The target was an AdoMet activation domain-containing protein from Bacteroidota.

Target sequence: MPHLFRNYLKTIVPMIHNYQFNFQELDISKNEISELLGFNGEEMPEPFGSYLEEACQDAARLCDIRGAVYISENIEFISNNSAFTIDGQFFDAGKLISRQLKKATSLALFICTAGEGISKKSQALLHGDDPAKGYVYDVLGSITVETAMDKIQRQLREELSATGEKLTNRYSPGYCDWSVAHQHKLFSFFPENHCGISVNSSALMHPIKSVSGVIGIGKEVKFNKYHCEMCTSETCIYRNLRSRAEKIF

Starting minibinder: MEFLKAAVRRLLKPINPGYRINIDSSTVSVLIELLEKSKDDDSEEIEEMLEMVQKAQEYIDEIIKQ

Predicted complex (target, then binder):
Amino acid sequence: MPHLFRNYLKTIVPMIHNYQFNFQELDISKNEISELLGFNGEEMPEPFGSYLEEACQDAARLCDIRGAVYISENIEFISNNSAFTIDGQFFDAGKLISRQLKKATSLALFICTAGEGISKKSQALLHGDDPAKGYVYDVLGSITVETAMDKIQRQLREELSATGEKLTNRYSPGYCDWSVAHQHKLFSFFPENHCGISVNSSALMHPIKSVSGVIGIGKEVKFNKYHCEMCTSETCIYRNLRSRAEKIF
Amino acid sequence: MEFLKAAVRRLLKPINPGYRINIDSSTVSVLIELLEKSKDDDSEEIEEMLEMVQKAQEYIDEIIKQ
Repeated sequence: MPHLFRNYLKTIVPMIHNYQFNFQELDISKNEISELLGFNGEEMPEPFGSYLEEACQDAARLCDIRGAVYISENIEFISNNSAFTIDGQFFDAGKLISRQLKKATSLALFICTAGEGISKKSQALLHGDDPAKGYVYDVLGSITVETAMDKIQRQLREELSATGEKLTNRYSPGYCDWSVAHQHKLFSFFPENHCGISVNSSALMHPIKSVSGVIGIGKEVKFNKYHCEMCTSETCIYRNLRSRAEKIF
Repeated sequence: MEFLKAAVRRLLKPINPGYRINIDSSTVSVLIELLEKSKDDDSEEIEEMLEMVQKAQEYIDEIIKQ
């Protein structure tokens, strides 16, 4: 095999954008945490407030926040806009998701994690002296990875605003009619263990506080505030987080 | 008690797919353990909440098996 052929293949590198944050960069508000914990933005009763303050102080050393985005213009919508391809790979995401993406001129695949440290601490507390505090650490891990991905999406929107391109909502395998098994195919676009994230045989990501999905990019795409309602949900936690996502636009 | 009720109300919302399945799976598991450790002789409300959260776990398990 000529080495020139191998060198040519190495110069055809997919466009992967990497991200890393410390916890303080996320500016996670107490109102957002209160809503996610079920207090609807109201002041949390003790001991919740004290547990949350401790967890936020700990999160700086416990979290390992990394993300990545793979962007491709080599996309095609097929089967009456019920499926699509990215670099020739087929995603049967169903009509709901594919129709939200169909006006996109490129697609961004994303992965993001908070690292395993926060969930390990949560488990230690849960199985030790303070199970309620363990729950607070668990929820903070979820908020951390979601907020990190919100920040990544906002940075993408800002980079693309000069060309007039907009972003859709985030959509993920396991969402609506999109099989979670397609998680393996999504991860095939990234190097093995990229961002420290791996996928097991059940299509779950490790570390557990990780997210993945797709964002549509284009001049005619829309960000819909009623997206979760299309999955027969009247209310969902994402709707409470949507006010933060709308600030991206 | 208000803490536990708030945690269960968070899970009464439909579980969103994809990125939410991973983090919701963790939280449901943690909440089941927390509710089990919080049971005592006078905690019929805790047992009702535990049954509801166990149903959420079953839903997540079905999604993962697809």

All structures and binding outcomes here were computed, and none was measured.

The first mutant, F3W with L34W, was predicted to lower affinity relative to the starting design. In binder helix 1, W3 kept the phenylalanine's contacts with target F48 and Y135 but lost A132, while in helix 2, W34 traded target Y135 for A132. Polar links to target S172, E146 and H127 also disappeared, suggesting that the added bulk shifted the binder. The starting sequence remained the working design.

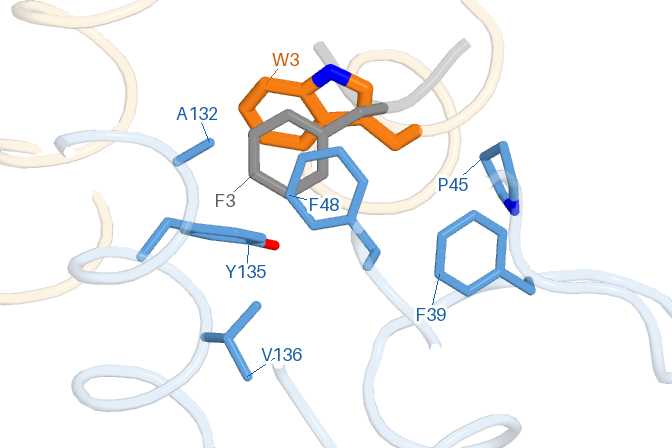
F3W beside target F48, A132 and Y135, with the old side chain gray, the new one orange and target residues blue. Only one of the repeated predictions is pictured each time, with dashes for its possible hydrogen bonds; a bond that most other predictions lack is treated as absent in the text.

N16M with L31G was expected to weaken binding and was dropped. In the binder's loop, M16 reached target Y226, H227 and C228, where asparagine had found no steady partner. G31 gave up only a glancing contact with target Y135, so the contacts explained little, but glycine's flexibility may have destabilized helix 2.

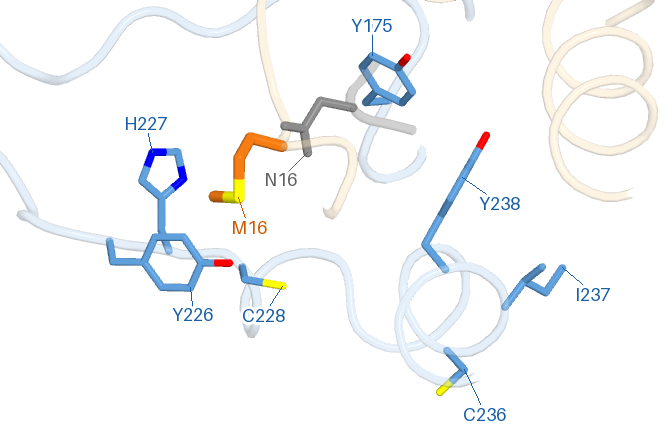
N16M near target Y226, H227 and C228.

R9Q left the modelled complex about as stable as before. This helix 1 position exchanged a marginal contact with target G38 for one with F249, and its positive charge appeared dispensable. The mutation was not kept.

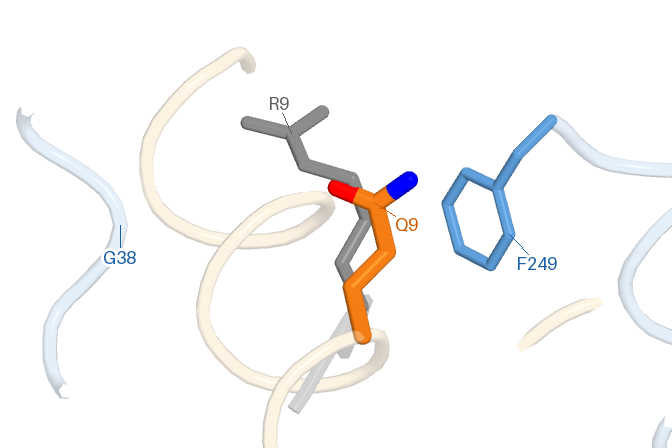
R9Q with target G38 and F249.

With I23L, predicted affinity improved, and the mutant became the working design. Leucine occupied the same site from helix 2, against target S142, V145, E146 and K209. Elsewhere, binder L12, M52 and Y59 gained contacts with target R242, L241 and Y238, respectively. Leucine branches farther from the backbone and suits helices better than isoleucine, which may have helped the whole binder settle.

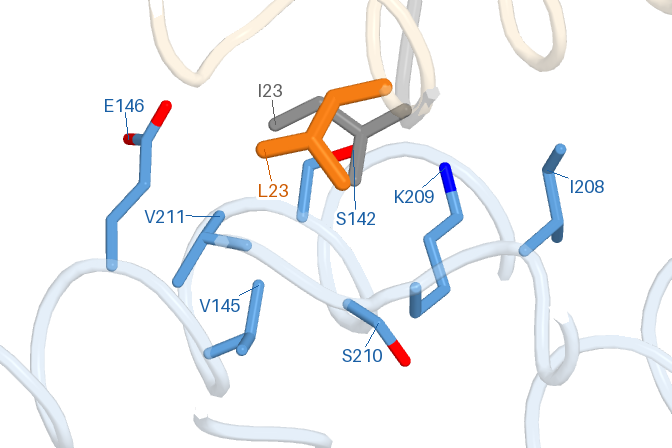
I23L among target S142, V145, E146 and K209.

The P14R and M49V mutant was computed to perform like the working design. Loop residue R14 met target L36 and formed a salt bridge with E146, while V49 in helix 3 stayed against target F249. A salt bridge from binder E51 to target R244 was lost, perhaps offsetting the gain. Neither mutation was retained.

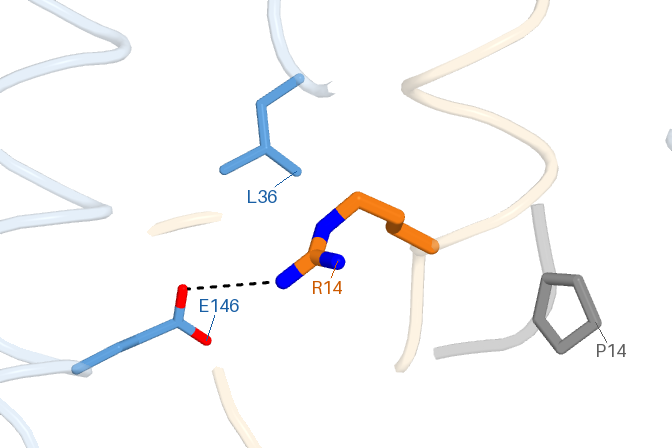
P14R near target L36 and E146, with the old binder superimposed on the new pose.

N22V with A56E was predicted to lower affinity greatly and was discarded. In helix 2, N22 had hydrogen-bonded to the backbone of target M205 and I208, which a valine side chain cannot do. E56 in helix 3 gained a salt bridge with target R244, but the contacts that had accompanied I23L vanished. The lost hydrogen bonds were a plausible cause, although either mutation could have contributed.

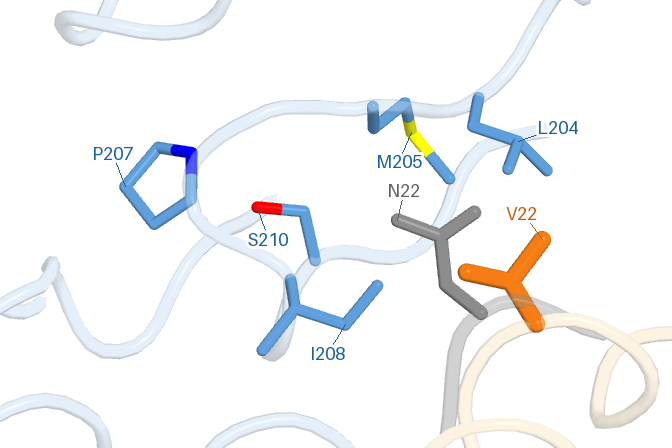
N22V beside target L204, M205 and I208.

M52F with Y59M, both in helix 3, was expected to leave binding essentially unchanged. F52 added target I248 to the methionine's contacts with L241, R244 and A245. M59 stayed against target I237 but lacked the tyrosine's hydrogen bond to S233. Gains and losses apparently balanced, and the working design stood.

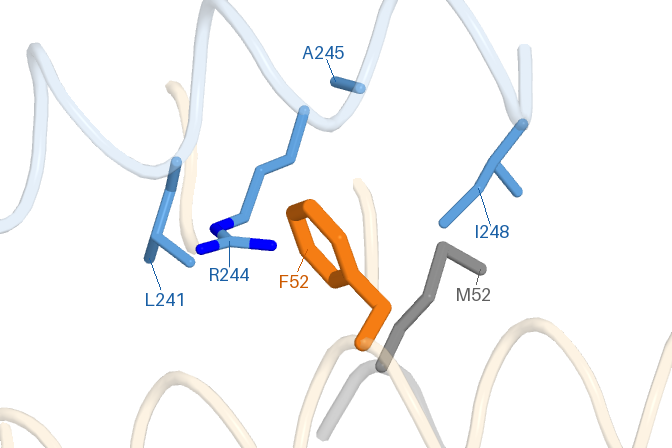
M52F with target L241, R244, A245 and I248.

E33Y made little difference to the predicted stability of the complex and was not adopted. The helix 2 glutamate had touched target L126 and hydrogen-bonded to H127. Tyrosine lay against both, so aromatic packing may have compensated for the polar bond.

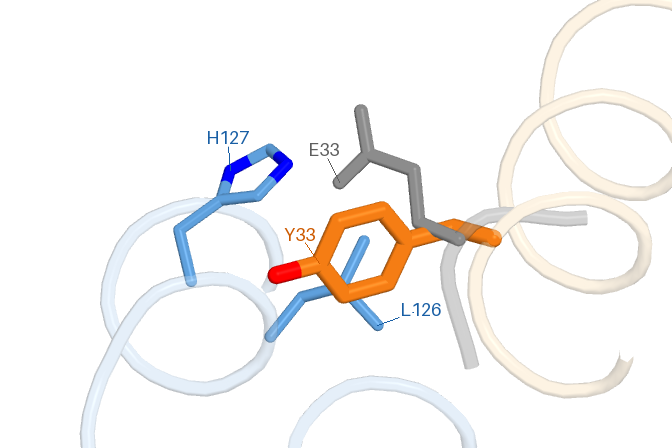
E33Y next to target L126 and H127.

For R9K with R20S, computed affinity rose, and both mutations entered the working design. K9 rested against target F249 in place of the arginine's hydrogen bond to the G38 backbone. In the loop, S20 gave up a salt bridge with target E146, instead touching V211 and hydrogen-bonding to the S212 backbone. Binder I15 gained contacts with target Y175 and C236, and binder P17 with target Y171. The small serine probably let the loop sit closer, although it was never tested alone.

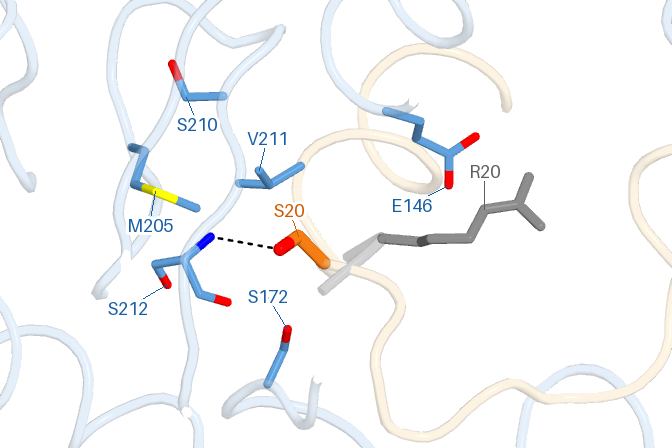
R20S among target E146, V211 and S212.

F3W by itself performed like the working design in the predictions and was not kept. Tryptophan preserved the contacts with target F39, F48 and Y135 and added A132. This aromatic patch evidently accepted a larger ring, which pointed to L34W as the first mutant's liability, though the surrounding sequence had since changed.

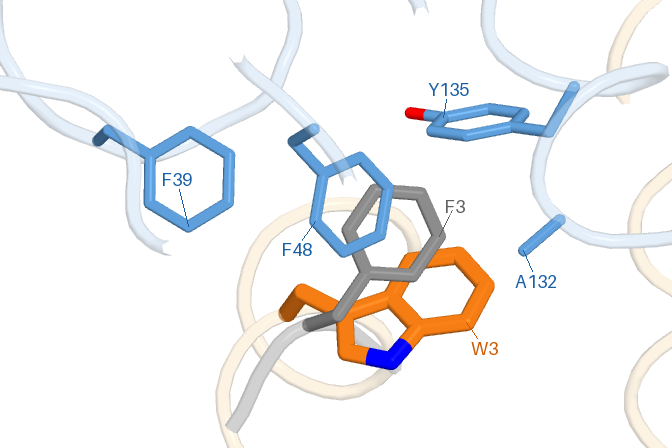
F3W with target F39, F48, A132 and Y135.

M49L was predicted to preserve affinity. The helix 3 methionine had only grazed target I248, whereas leucine lay against F249, and binder I60 lost contact with target I237. As with valine earlier, the choice of hydrophobic side chain seemed to matter little. M49 stayed.

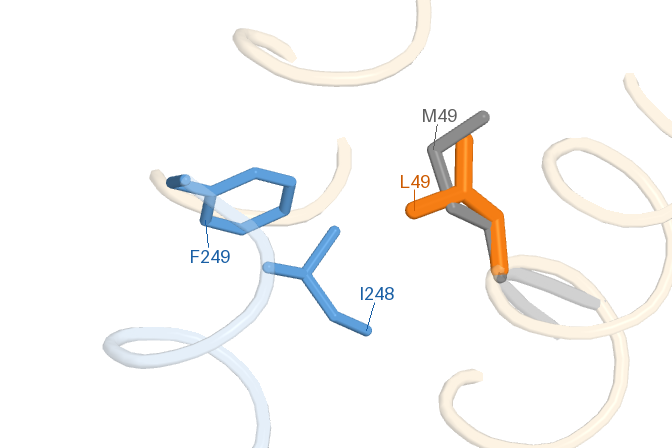
M49L near target I248 and F249.

L12I with P17K was expected to weaken binding and was set aside. I12 in helix 1 lost the leucine's contacts with target Y238 and F249. The loop proline had nestled among target L96, Y171, C176 and Y226, with a backbone hydrogen bond to S172, and lysine exchanged all of this for a salt bridge with target D150. The charge pair probably could not repay the packing lost at both positions.

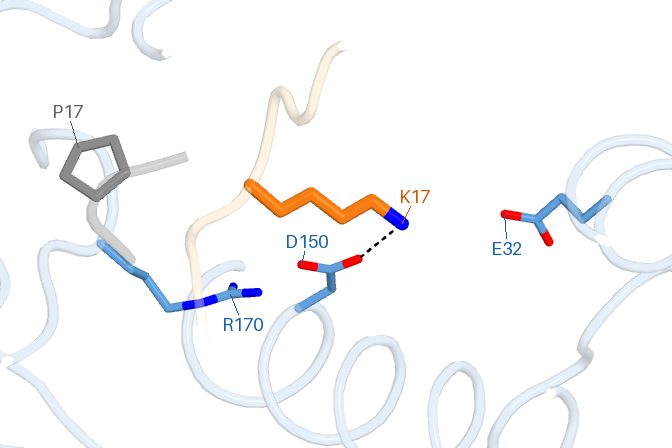
P17K near target D150 and R170, with the old binder overlaid on the new pose.

N16L with N22L strongly destabilized the modelled complex, and neither was kept. Binder N16 had hardly engaged the target, and L16 found no lasting contact. L22 touched target L204 but lost the hydrogen bonds to M205 and I208, while binder I15 and P17 also lost contacts. This again suggested that N22 served as a polar anchor.

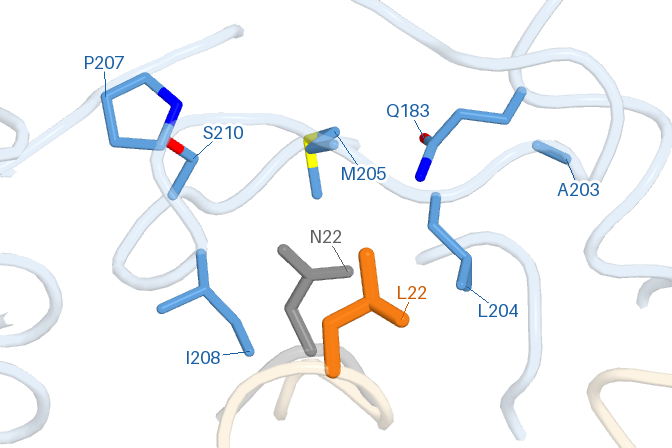
N22L beside target L204, M205 and I208.

With I64N, predicted affinity fell, so isoleucine was retained. Near the end of helix 3, it had covered target S202 and L204, whereas asparagine reached only L204. Binder I15 also lost target C236. A polar amide was presumably a poorer partner for the target's leucine.

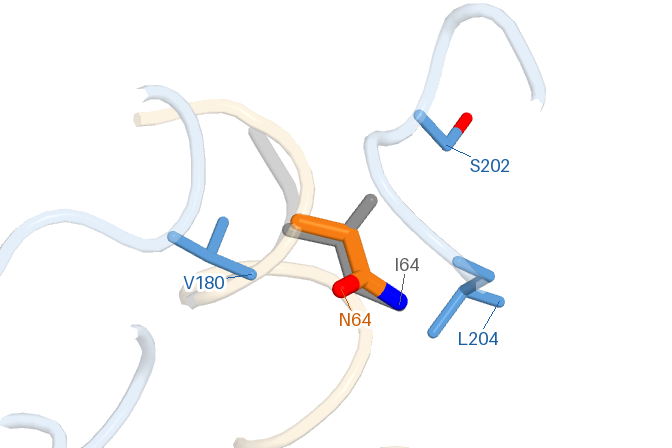
I64N with target V180, S202 and L204.

The Y19G and L23I mutant was computed to underperform the working design and was dropped. G19 in the loop gained a backbone hydrogen bond to target S172 but lost the tyrosine's contact with E146. I23 lacked the leucine's contacts with target K209 and V211. The result agreed with the earlier preference for leucine, although the glycine may have shared the cost.

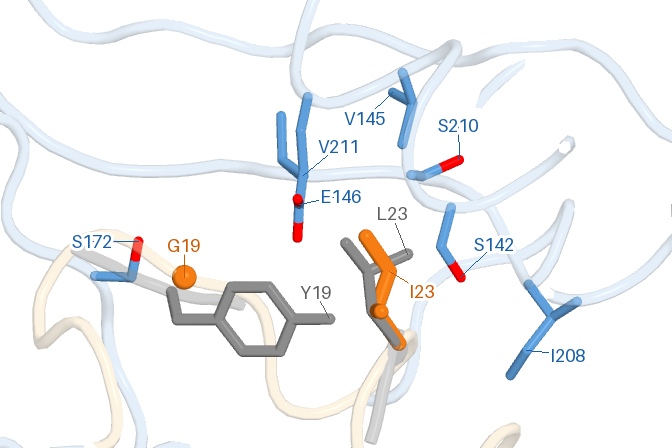
L23I and Y19G among target V145, E146, S172 and V211.

N16I with N22V was predicted to lower affinity sharply and was rejected. I16 reached target H227, and V22 lay against target L204, M205 and I208, but the asparagine's hydrogen bonds were gone and the loop again lost contacts. Every mutant lacking N22 had fared far worse, suggesting that nonpolar contact could not replace those bonds.

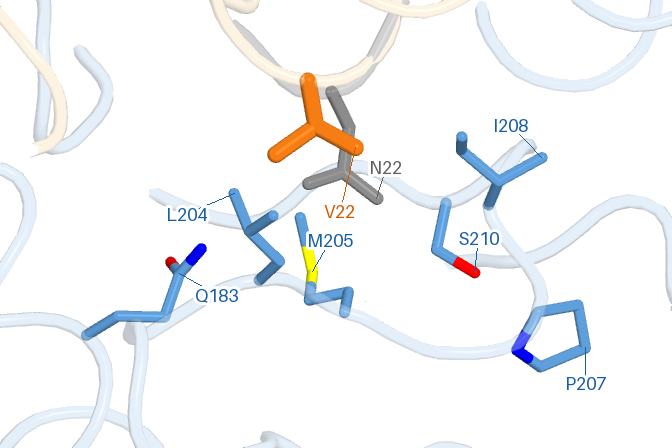
N22V near target L204, M205, P207 and I208.

L31D with E48L was expected to weaken binding severely and was not carried forward. Binder L31 had rested on target Y135, and E48, in helix 3, on target I248. The mutant could not be placed reliably on the target, so its contacts were unknown. A charge at hydrophobic position 31 may have disturbed the interface or the binder's fold.

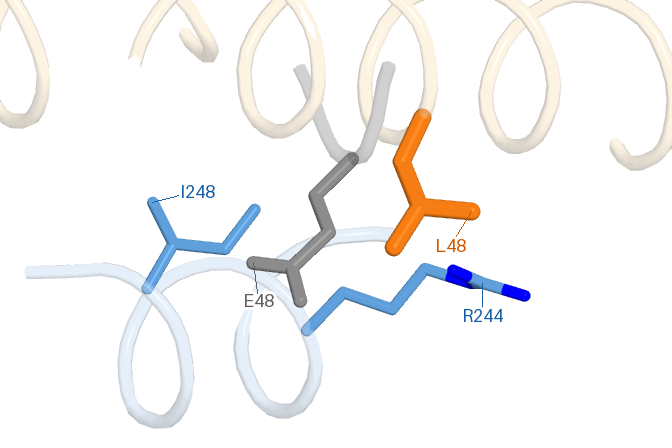
E48L near target R244 and I248, with the mutant superimposed on the earlier design's pose.

L31Q with K37R greatly destabilized the predicted complex, and the working design stood. In helix 2, K37 had touched target P131 and hydrogen-bonded to the L126 backbone. Again no trustworthy binding arrangement emerged. Since K37R conserved the charge, and the mutants with glycine or aspartate at position 31 had also suffered, losing leucine was the likelier cause.

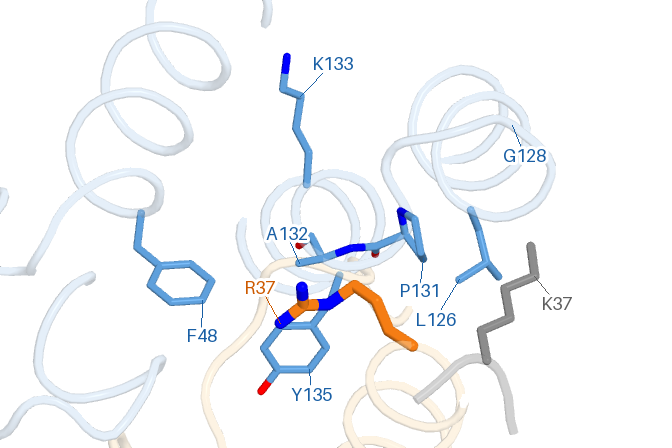
K37R near target L126 and P131, with the mutant overlaid on the earlier design's pose.

The best design overall carried R9K, R20S and I23L. It had a confidently modelled interface and was predicted to bind far better than the starting design.

Final sequence: MEFLKAAVKRLLKPINPGYSINLDSSTVSVLIELLEKSKDDDSEEIEEMLEMVQKAQEYIDEIIKQ

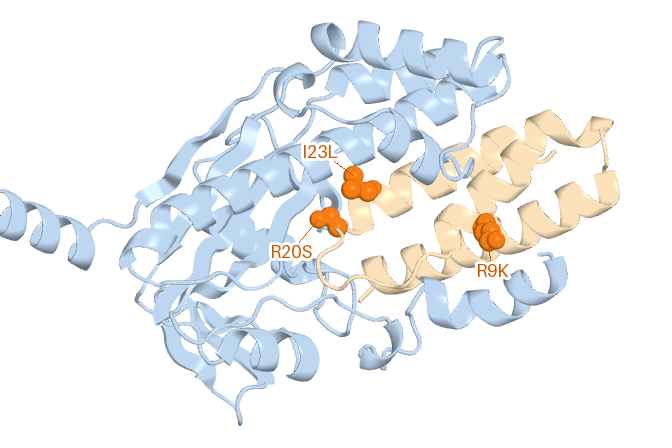
The whole final complex, with the target pale blue, the binder pale orange and the side chains of R9K, R20S and I23L as orange spheres.

The predictions favored a binder whose loop and helix 2 combined close packing with hydrogen bonds to the target's backbone. Leucine at binder position 23, against target V145 and V211, and hydrophobic I64, against target L204, had the support of single mutations. Paired mutations suggested keeping N22 for the backbone of target M205 and I208, a small hydrogen-bonding serine at position 20 for target S212, and hydrophobic L31 and L34 beside target Y135. They also supported L12 and P17, without separating their roles.

Binder positions 3, 9, 33 and 49 tolerated the replacements tried singly, and added contacts or salt bridges did not reliably improve predicted binding. The changes most clearly worth avoiding were a nonpolar side chain at position 22 and a polar or charged one at position 31, followed by glycine at 31 and a polar replacement for I64.